# Nanobody substitutions against an Apea-like HEPN domain-containing protein

The target was an Apea-like HEPN domain-containing protein from Pseudomonadota.

Target sequence: MVFPHVPLPEQLTYEFLGTFARCEYALKCSGFAKGGQKSVEADWDKFAIDIAWHFSRVKAEDFKECVEYLLREPPRKQVLRDGHIEWQESAPDANLPRSQQTLLMVRRVRNNLFHGAKVWSPERSADRDRDVRLVSSALIVIKGCVALREGVQDAFRFGIF

Starting nanobody, numbered sequentially along the chain: EVQLVESGGGLVQPGGSLRLSCTASGMISSLSIMGWYRQAPGNQRELAATIIGKSFADYADSVKGRFTISRDKNTVYLQMNSLKPEDTAVYYCHLNRLGRSGREENYWGQGTQVTVSS

The predicted pose of the binder on its target:
Amino acid sequence: MVFPHVPLPEQLTYEFLGTFARCEYALKCSGFAKGGQKSVEADWDKFAIDIAWHFSRVKAEDFKECVEYLLREPPRKQVLRDGHIEWQESAPDANLPRSQQTLLMVRRVRNNLFHGAKVWSPERSADRDRDVRLVSSALIVIKGCVALREGVQDAFRFGIF
Amino acid sequence: EVQLVESGGGLVQPGGSLRLSCTASGMISSLSIMGWYRQAPGNQRELAATIIGKSFADYADSVKGRFTISRDKNTVYLQMNSLKPEDTAVYYCHLNRLGRSGREENYWGQGTQVTVSS
Repeated sequence: MVFPHVPLPEQLTYEFLGTFARCEYALKCSGFAKGGQKSVEADWDKFAIDIAWHFSRVKAEDFKECVEYLLREPPRKQVLRDGHIEWQESAPDANLPRSQQTLLMVRRVRNNLFHGAKVWSPERSADRDRDVRLVSSALIVIKGCVALREGVQDAFRFGIF
Repeated sequence: EVQLVESGGGLVQPGGSLRLSCTASGMISSLSIMGWYRQAPGNQRELAATIIGKSFADYADSVKGRFTISRDKNTVYLQMNSLKPEDTAVYYCHLNRLGRSGREENYWGQGTQVTVSS
């Protein structure tokens, strides 16, 4: 769902948020869940580790380009400093598998869009092309990752309207 | 280096149609953003339409429903219908791509005049 103050194509934003949400459900249904008797969350890190070998061997050029973009030019991290929201450069931990680094950045794209969508780059109020590229890259990556695990892919394909 | 070759401009009456095309030389990818900006006399250049890859188009409010952008490989098209005098402008093809270093590179066409006049 796209709010009017987000300067992104509505279809792209809708598809990314919907795909992300559907992926979380699929992870929970496919053995990539954490939590307890009162709550359950998608275990993105477990999923990222599980697919790491296949992730590193994906041949599709658009997938590889999107991964490289997200890691070389990661989305800024929204932080709280002295009671104010600020945006910080924060690369993922280089010691993690690339699949995990990349999916952390995909989750950051979702969080930035969902929790502070109109201020992704405070210094560049008209950086539309950067934002479009980030969201498009995250979408391509998450779809590619889902396809690497048959059980997740099957769960993902149910009933999306 | 990328070159953009534009065509399709001209003079048309109100309510008429034109189709612009722009072909990029060299390698462009699914992360490349192509589109059209326009500049009327005395105004700043403004976005008319963009598309990333082949899938996600976006339009300025002033042209929604009348203009359609599409892309086939290295060529982007702008179908302009129900043209109005306020659409009169120089239309510039634009490419924003990632270079080898991962930095954004911006390329502009030379512009093509669209004139909507009776």

However plausible they seem, the structures and binding effects described here were computed, not measured.

1. The first mutant combined p.Ile33Arg in CDR1, p.Thr50Tyr in CDR2 and p.Gly102Tyr in CDR3. Binder Ile33 had rested against target Asp129 and Val132, Thr50 had hydrogen-bonded to target Arg128, and Gly102 had grazed target Arg72 and Glu73. In prediction, this mutant honestly looked like a large step backward, and the starting design remained the incumbent. No reliable binding pose emerged. Larger side chains may have crowded the interface, but no single substitution could be blamed.

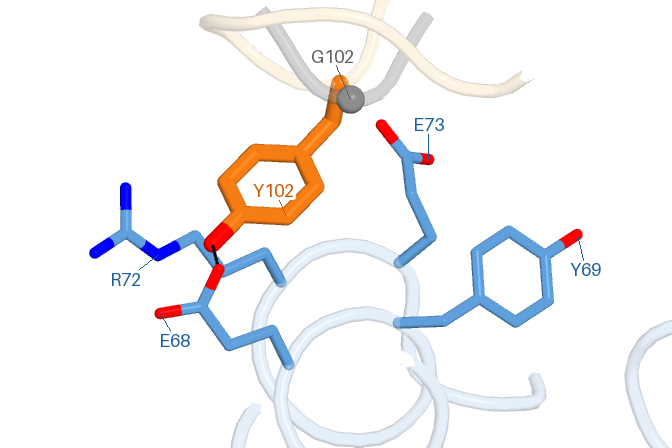
The p.Gly102Tyr site, with the old residue in gray, the new side chain in orange and target Glu68, Tyr69, Arg72 and Glu73 in blue. These views use one predicted model apiece and draw its polar contacts as dashes; the description keeps to bonds found in a majority of the models.

2. In CDR1, p.Ser30Ile replaced a serine that only brushed target Asp62 and Glu65. Put simply, p.Ser30Ile was predicted to make the binder stick more tightly, and this mutant became the incumbent. The isoleucine lay against target Asp62 and Ile140. Elsewhere, binder Ile33 gained contact with target Arg133, while binder Arg100 lost a backbone hydrogen bond to target Arg72. The branched hydrocarbon probably helped by covering nonpolar helix surface that serine had left open.

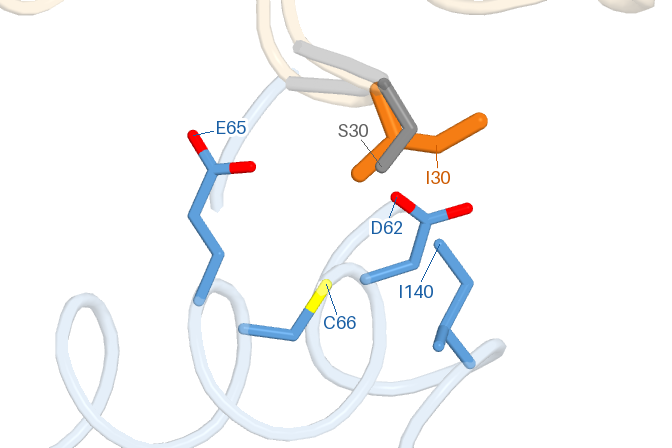
The p.Ser30Ile site with target Asp62, Glu65, Cys66 and Ile140.

3. In CDR3, p.Asn96His replaced an asparagine that hydrogen-bonded to target Asp129 and Arg133, with a backbone hydrogen bond to the latter as well. The p.Asn96His variant lost a great deal of predicted affinity and was dropped. It could not be placed on the target with confidence. Histidine can form hydrogen bonds too, but its ring probably could not reproduce the fit of the compact amide.

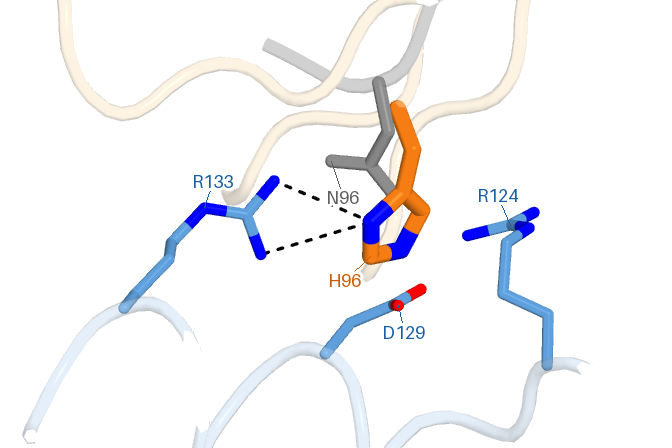
The p.Asn96His site with target Arg124, Asp129 and Arg133.

4. This mutant joined p.Ile33Asn in CDR1 with p.Arg97Ser and p.Ser101Thr in CDR3. Binder Ile33 had leaned on target Asp129 and Arg133, Arg97 had skimmed target Arg133, and Ser101 had just reached target Arg72 and Glu73. The sequence containing all three was modelled as binding far more loosely and was set aside. Its position on the target was uncertain. Losing the isoleucine's nonpolar packing was a plausible cause, though it could not be separated from the CDR3 changes.

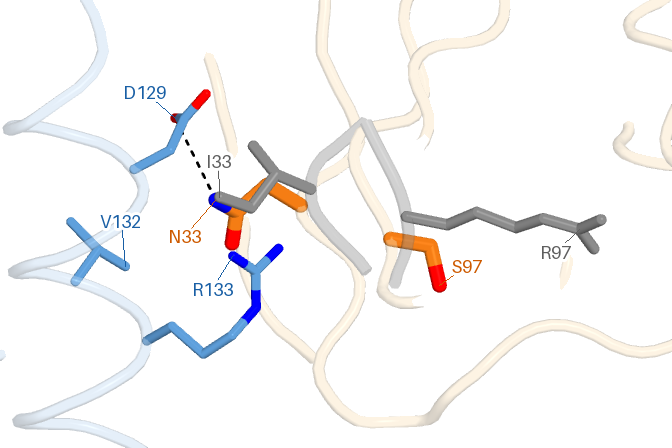
The p.Ile33Asn and p.Arg97Ser sites with target Asp129, Val132 and Arg133.

5. In CDR2, p.Ile52Thr altered a residue seated against target Val132. Once p.Ile52Thr was in the sequence, computed affinity was much lower, so the incumbent stood. Threonine still met the same valine, and the contacts alone did not explain so large a loss. A smaller side chain bearing a hydroxyl may simply have matched this hydrophobic spot less well.

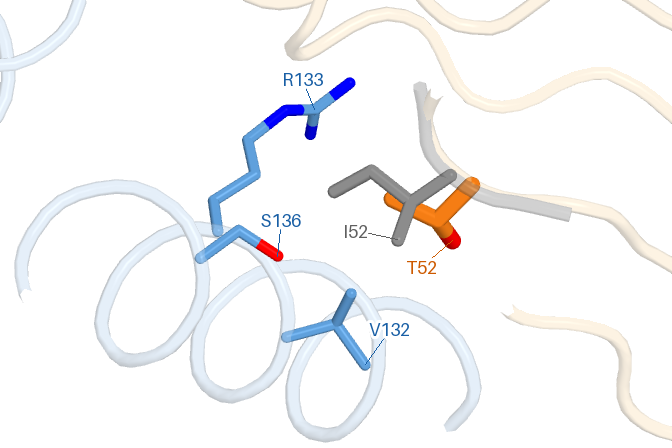
The p.Ile52Thr site with target Val132, Arg133 and Ser136.

6. The CDR2 substitution p.Asp58Tyr removed an aspartate that touched target Pro9 and formed a salt bridge with target Arg128. Carrying p.Asp58Tyr, the binder formed a stronger predicted interaction than the incumbent and took its place. The tyrosine spread along the target's Pro7, Leu8 and Pro9. Binder Phe56 also gained contact with target Pro9, while binder Ile33 lost its packing against target Arg133. An aromatic face on this nonpolar, proline-rich loop was apparently worth more than the salt bridge.

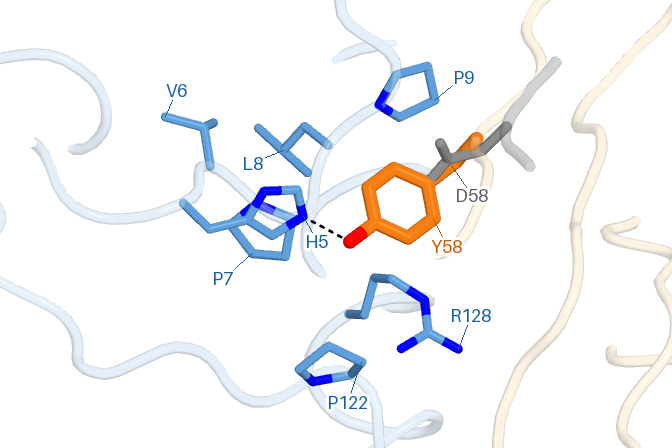
The p.Asp58Tyr site with target residues including Pro7, Leu8, Pro9 and Arg128.

7. In CDR1, p.Leu31Tyr replaced a leucine nestled among target Glu65, Cys66, Tyr69 and Arg133, with a backbone hydrogen bond to that arginine. Honestly, the p.Leu31Tyr mutant looked like a major setback for predicted binding, and it was not kept. No dependable model of the complex resulted. The space between these target helices probably suited leucine but was too tight for a long, rigid ring with a polar tip.

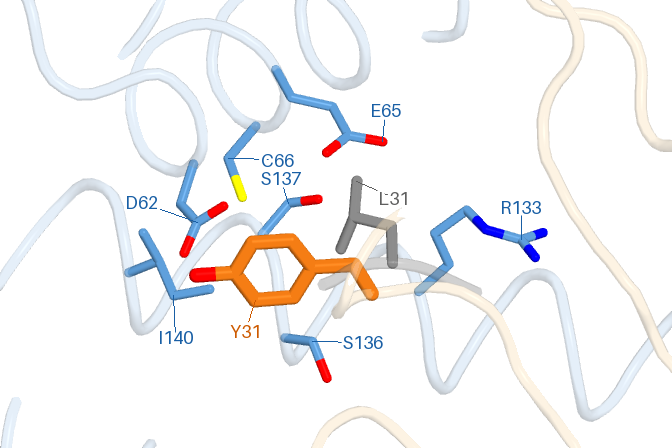
The p.Leu31Tyr variant laid onto the earlier design's pose, with target residues including Glu65, Cys66, Arg133 and Ser137.

8. In CDR2, p.Ala57Val enlarged an alanine in marginal contact with target Pro9. Put simply, p.Ala57Val made the modelled binder stick less tightly, and alanine stayed. Valine still only grazed that proline, but other contacts disappeared: binder Phe56 with target Pro9, binder Tyr58 with target Leu8, and the salt bridge from binder Lys64 to target Glu10. The branched side chain may have nudged its aromatic neighbours out of position.

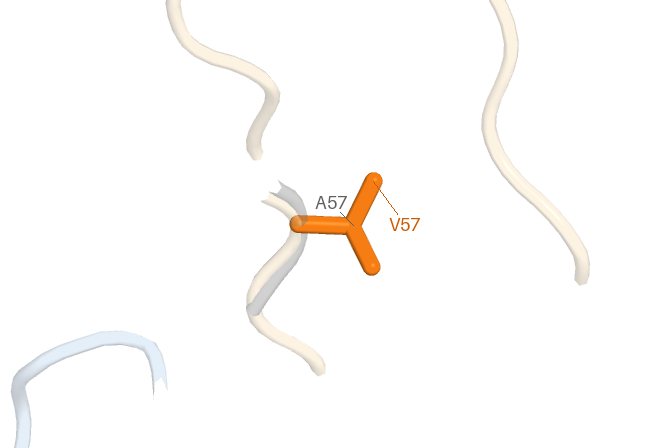
The p.Ala57Val site, with no target residue near enough to be drawn.

9. In CDR3, p.Asn96Leu replaced the asparagine that lay against target Asp129 and hydrogen-bonded to both it and target Arg133. The p.Asn96Leu variant lost much of its computed affinity and was discarded. No trustworthy pose was found. Leucine resembles asparagine in shape, but its side chain cannot hydrogen-bond. Together with the histidine result, this suggested that the position needed both compactness and polarity.

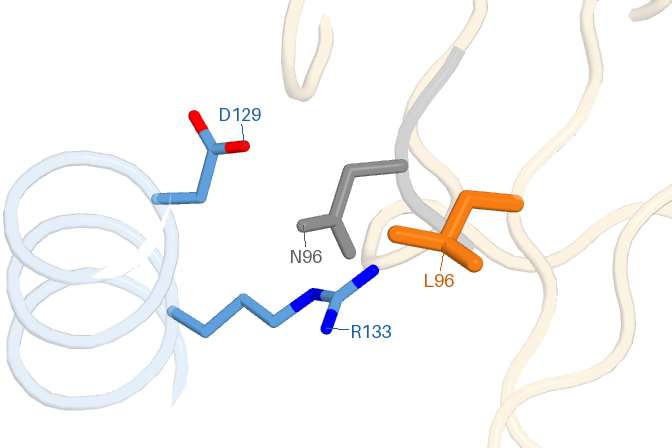
The p.Asn96Leu site with target Asp129 and Arg133.

10. Next, p.Gly102Tyr was made alone, at a CDR3 glycine that scarcely reached target Glu73. The sequence containing p.Gly102Tyr was predicted to bind about as tightly as the incumbent, which was retained. The ring settled against target Glu68, Tyr69 and Arg72, so added contact brought no clear benefit, perhaps because the loop paid a price for losing glycine. Although the background differed, this pointed to binder position 33, position 50 or both as the first mutant's problem.

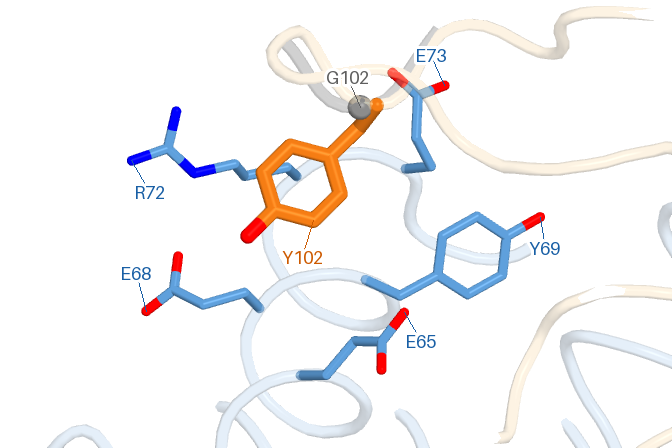
The p.Gly102Tyr site with target Glu65, Glu68, Tyr69, Arg72 and Glu73.

11. In CDR3, p.Arg97Glu reversed the charge of a residue that only brushed target Arg133. Once p.Arg97Glu was present, expected affinity was far lower, and arginine stayed. The glutamate made no lasting target contact. Binder Ile30, Leu31 and Phe56 lost packing against target Ile140, Glu65 and Pro9, respectively. Meanwhile, binder Ile30 gained a backbone hydrogen bond to target Glu65, and binder Ile33 and Phe56 picked up target Arg133 and Ser136. These scattered changes suggested an indirect effect, through loop shape or repulsion from a largely acidic surface.

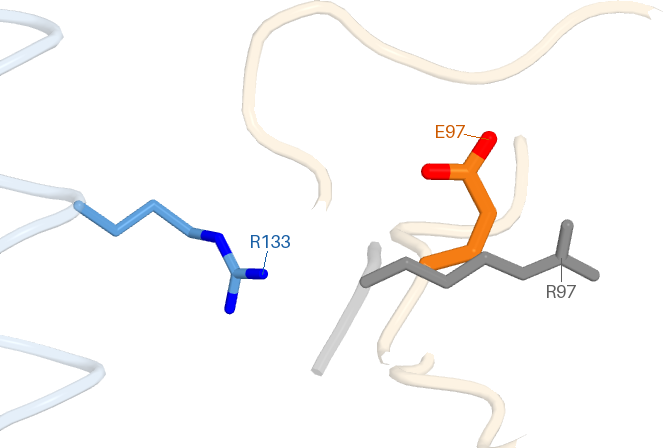
The p.Arg97Glu site with target Arg133.

12. This mutant changed each CDR, with p.Ile30Gly, p.Phe56Ile and p.Glu104Gln. Binder Ile30 had contacted target Asp62 and Ile140; Phe56 had covered target Pro9, Gln11, Leu12, Glu15 and Leu139; and Glu104 had formed a salt bridge with target Arg133. The prediction honestly looked like a long step backward, and the incumbent held. In a shifted pose, binder Gly30 made a backbone hydrogen bond to target Glu65, Ile56 met target Ser136 and Ile140, and Gln104 touched target Ala126 and hydrogen-bonded to its backbone. Other losses included the hydrogen bond from binder Ser29 to target Glu65. Reduced packing and the missing salt bridge could both have contributed.

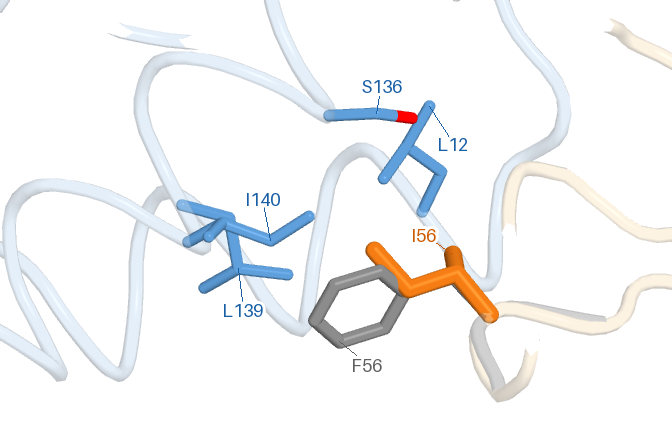
The p.Phe56Ile site, with the old binder laid onto the new pose, beside target Leu12, Ser136, Leu139 and Ile140.

13. Within CDR3, p.His94Arg, p.Arg100Lys and p.Arg103Lys came together. Binder His94 had lightly touched target Asp129, and neither arginine had held a steady target contact. Carrying all three, the binder formed a stronger computed interaction and became the incumbent. Its Arg94 made a salt bridge with target Asp129, Lys100 grazed target Arg72, and Lys103 had no consistent partner. Binder Ile33 regained target Arg133, although binder Glu104 now sat near the like-charged target Asp129. The new salt bridge was a plausible contributor, but no mutant isolated it.

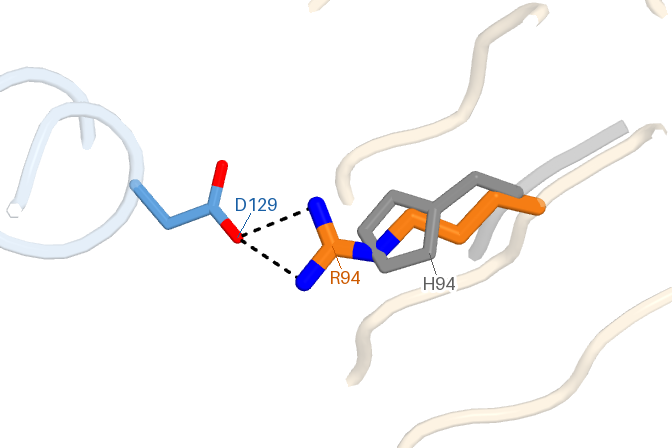
The p.His94Arg site with target Asp129.

14. This mutant combined p.Ile30Gly in CDR1 with p.Phe56Ile and p.Tyr58Glu in CDR2. Binder Ile30 had rested on target Asp62 and Ile140; Phe56 on target Pro9, Gln11, Leu12 and Leu139; and Tyr58 on target Pro7, Leu8, Pro9 and Arg128. Put simply, the trio was predicted to make the binder stick far less tightly, and it was dropped. Binder Gly30 only skimmed target Glu65, Ile56 met target Leu12 and Ser136, and Glu58 kept just target Pro9. Contacts gained elsewhere apparently could not offset the combined loss of nonpolar coverage.

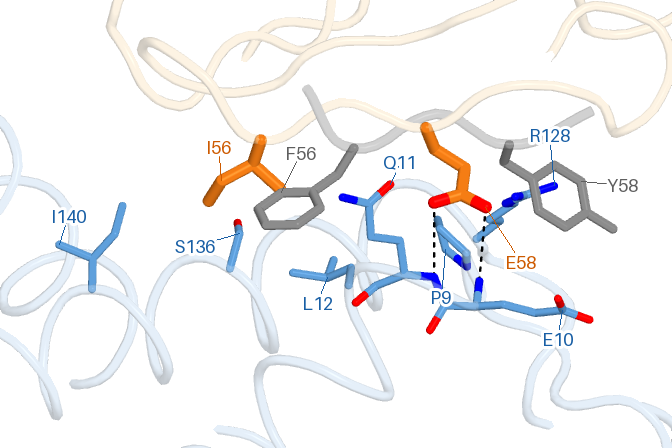
The p.Phe56Ile and p.Tyr58Glu sites with target residues including Pro9, Leu12, Arg128 and Ser136.

15. Next came p.Leu31Glu, p.Tyr58Ile and p.Arg97Tyr, one in each CDR. Binder Leu31 had sat among target Glu65, Cys66 and Tyr69, with a backbone hydrogen bond to target Arg133. Binder Tyr58 had covered target Pro7 through Pro9 and Arg128, and binder Arg97 had grazed target Arg133. This variant lost predicted affinity heavily and was not kept. Its binding arrangement remained unresolved. Placing a carboxylate near target Glu65 was probably unfavorable, but either of the other substitutions could also have hurt.

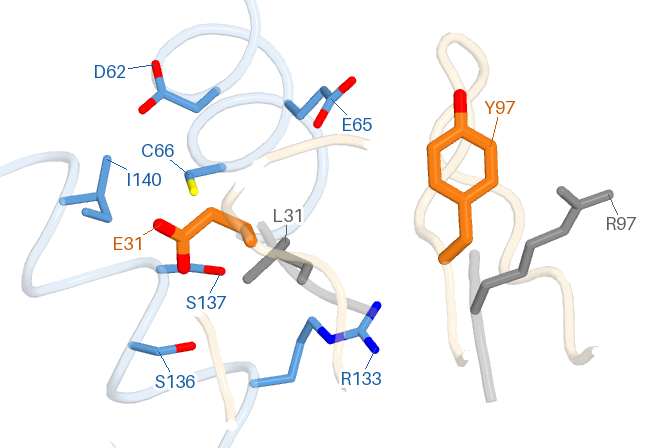
The p.Leu31Glu and p.Arg97Tyr sites with target residues including Asp62, Glu65, Cys66 and Arg133.

16. In CDR2, p.Phe56Tyr added a hydroxyl to the ring lying on target Pro9, Gln11, Leu12 and Leu139. The sequence containing p.Phe56Tyr bound with essentially unchanged predicted tightness, so phenylalanine stayed. Tyrosine preserved most of the packing, gave up target Leu139 and hydrogen-bonded to target Glu15. The new bond may have merely balanced the lost contact and the cost of stripping water from the hydroxyl.

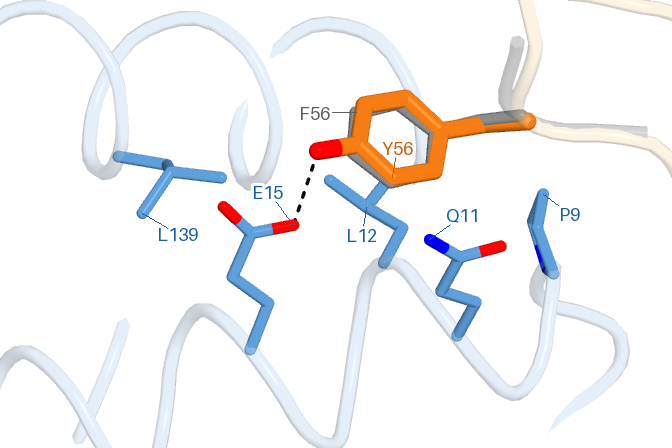
The p.Phe56Tyr site with target Pro9, Gln11, Leu12, Glu15 and Leu139.

17. On its own, p.Phe56Ile replaced the same ring, which touched target Pro9, Gln11, Leu12 and Leu139. Once p.Phe56Ile was in the sequence, modelled affinity was lower, and the incumbent remained. Isoleucine retained only target Leu12, and binder Tyr58 lost target Pro7 and Leu8. Hydrophobicity alone seemed insufficient: a broad ring probably both spanned this patch and helped position the nearby tyrosine.

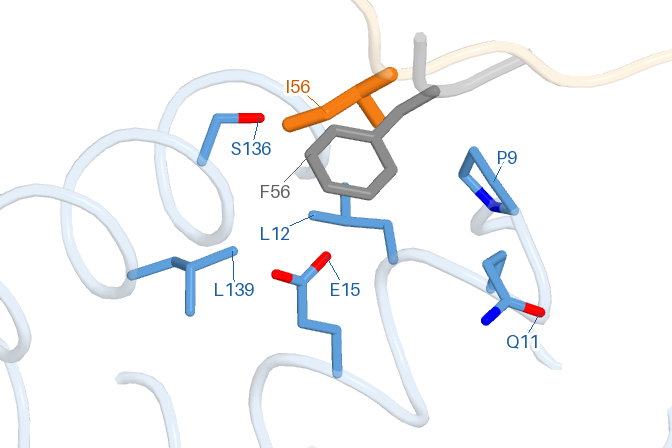
The p.Phe56Ile site with target Pro9, Gln11, Leu12, Glu15, Ser136 and Leu139.

18. In CDR2, p.Ile52Phe enlarged a residue resting on target Val132 and Arg133. Carrying p.Ile52Phe, the binder formed a much weaker predicted interaction than the incumbent and was set aside. The ring kept both contacts and added target Ser136, but binder Leu31 lost target Cys66 and binder Tyr58 lost target Leu8. The extra bulk may have propped the surfaces apart. Since threonine also fared poorly, the site appeared to favor a medium-sized aliphatic residue.

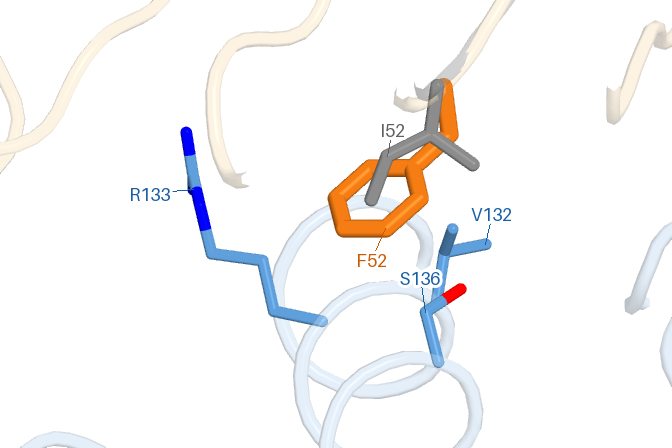
The p.Ile52Phe site with target Val132, Arg133 and Ser136.

The best design was mutant 13, which carried p.Ser30Ile, p.Asp58Tyr, p.His94Arg, p.Arg100Lys and p.Arg103Lys. Its predicted binding was far better than that of the starting nanobody, and its interface was modelled with confidence.

Final sequence: EVQLVESGGGLVQPGGSLRLSCTASGMISILSIMGWYRQAPGNQRELAATIIGKSFAYYADSVKGRFTISRDKNTVYLQMNSLKPEDTAVYYCRLNRLGKSGKEENYWGQGTQVTVSS

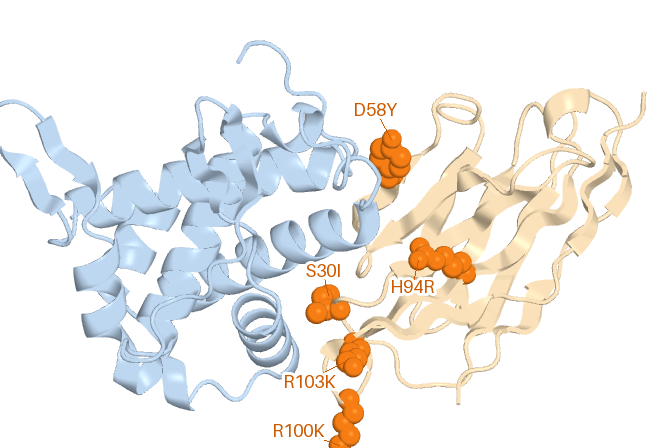
The whole final complex, with the target in pale blue, the binder in pale orange and side chains that differ from the start as orange spheres.

Overall, the predictions favored fitted aliphatic side chains against the target's helices. Binder Ile30 reached target Ile140, Leu31 sat by target Cys66 and Tyr69, and Ile33 and Ile52 covered the helix bearing target Asp129, Val132 and Arg133. Near the target's N terminus they favored aromatic rings: phenylalanine or tyrosine at binder position 56 and tyrosine at 58, with a small alanine between them.

The favored polar arrangement centered on binder Asn96 hydrogen-bonding to target Arg133, with binder Arg97 retained despite its slight contact. Binder Ser29, Arg94 and Glu104 paired with target Glu65, Asp129 and Arg133, respectively, although none was tested alone. The predictions argued against extra bulk at binder positions 31, 52 and 57, a small polar residue at 52, loss of the ring at 56, histidine or leucine at 96, and negative charge at 97.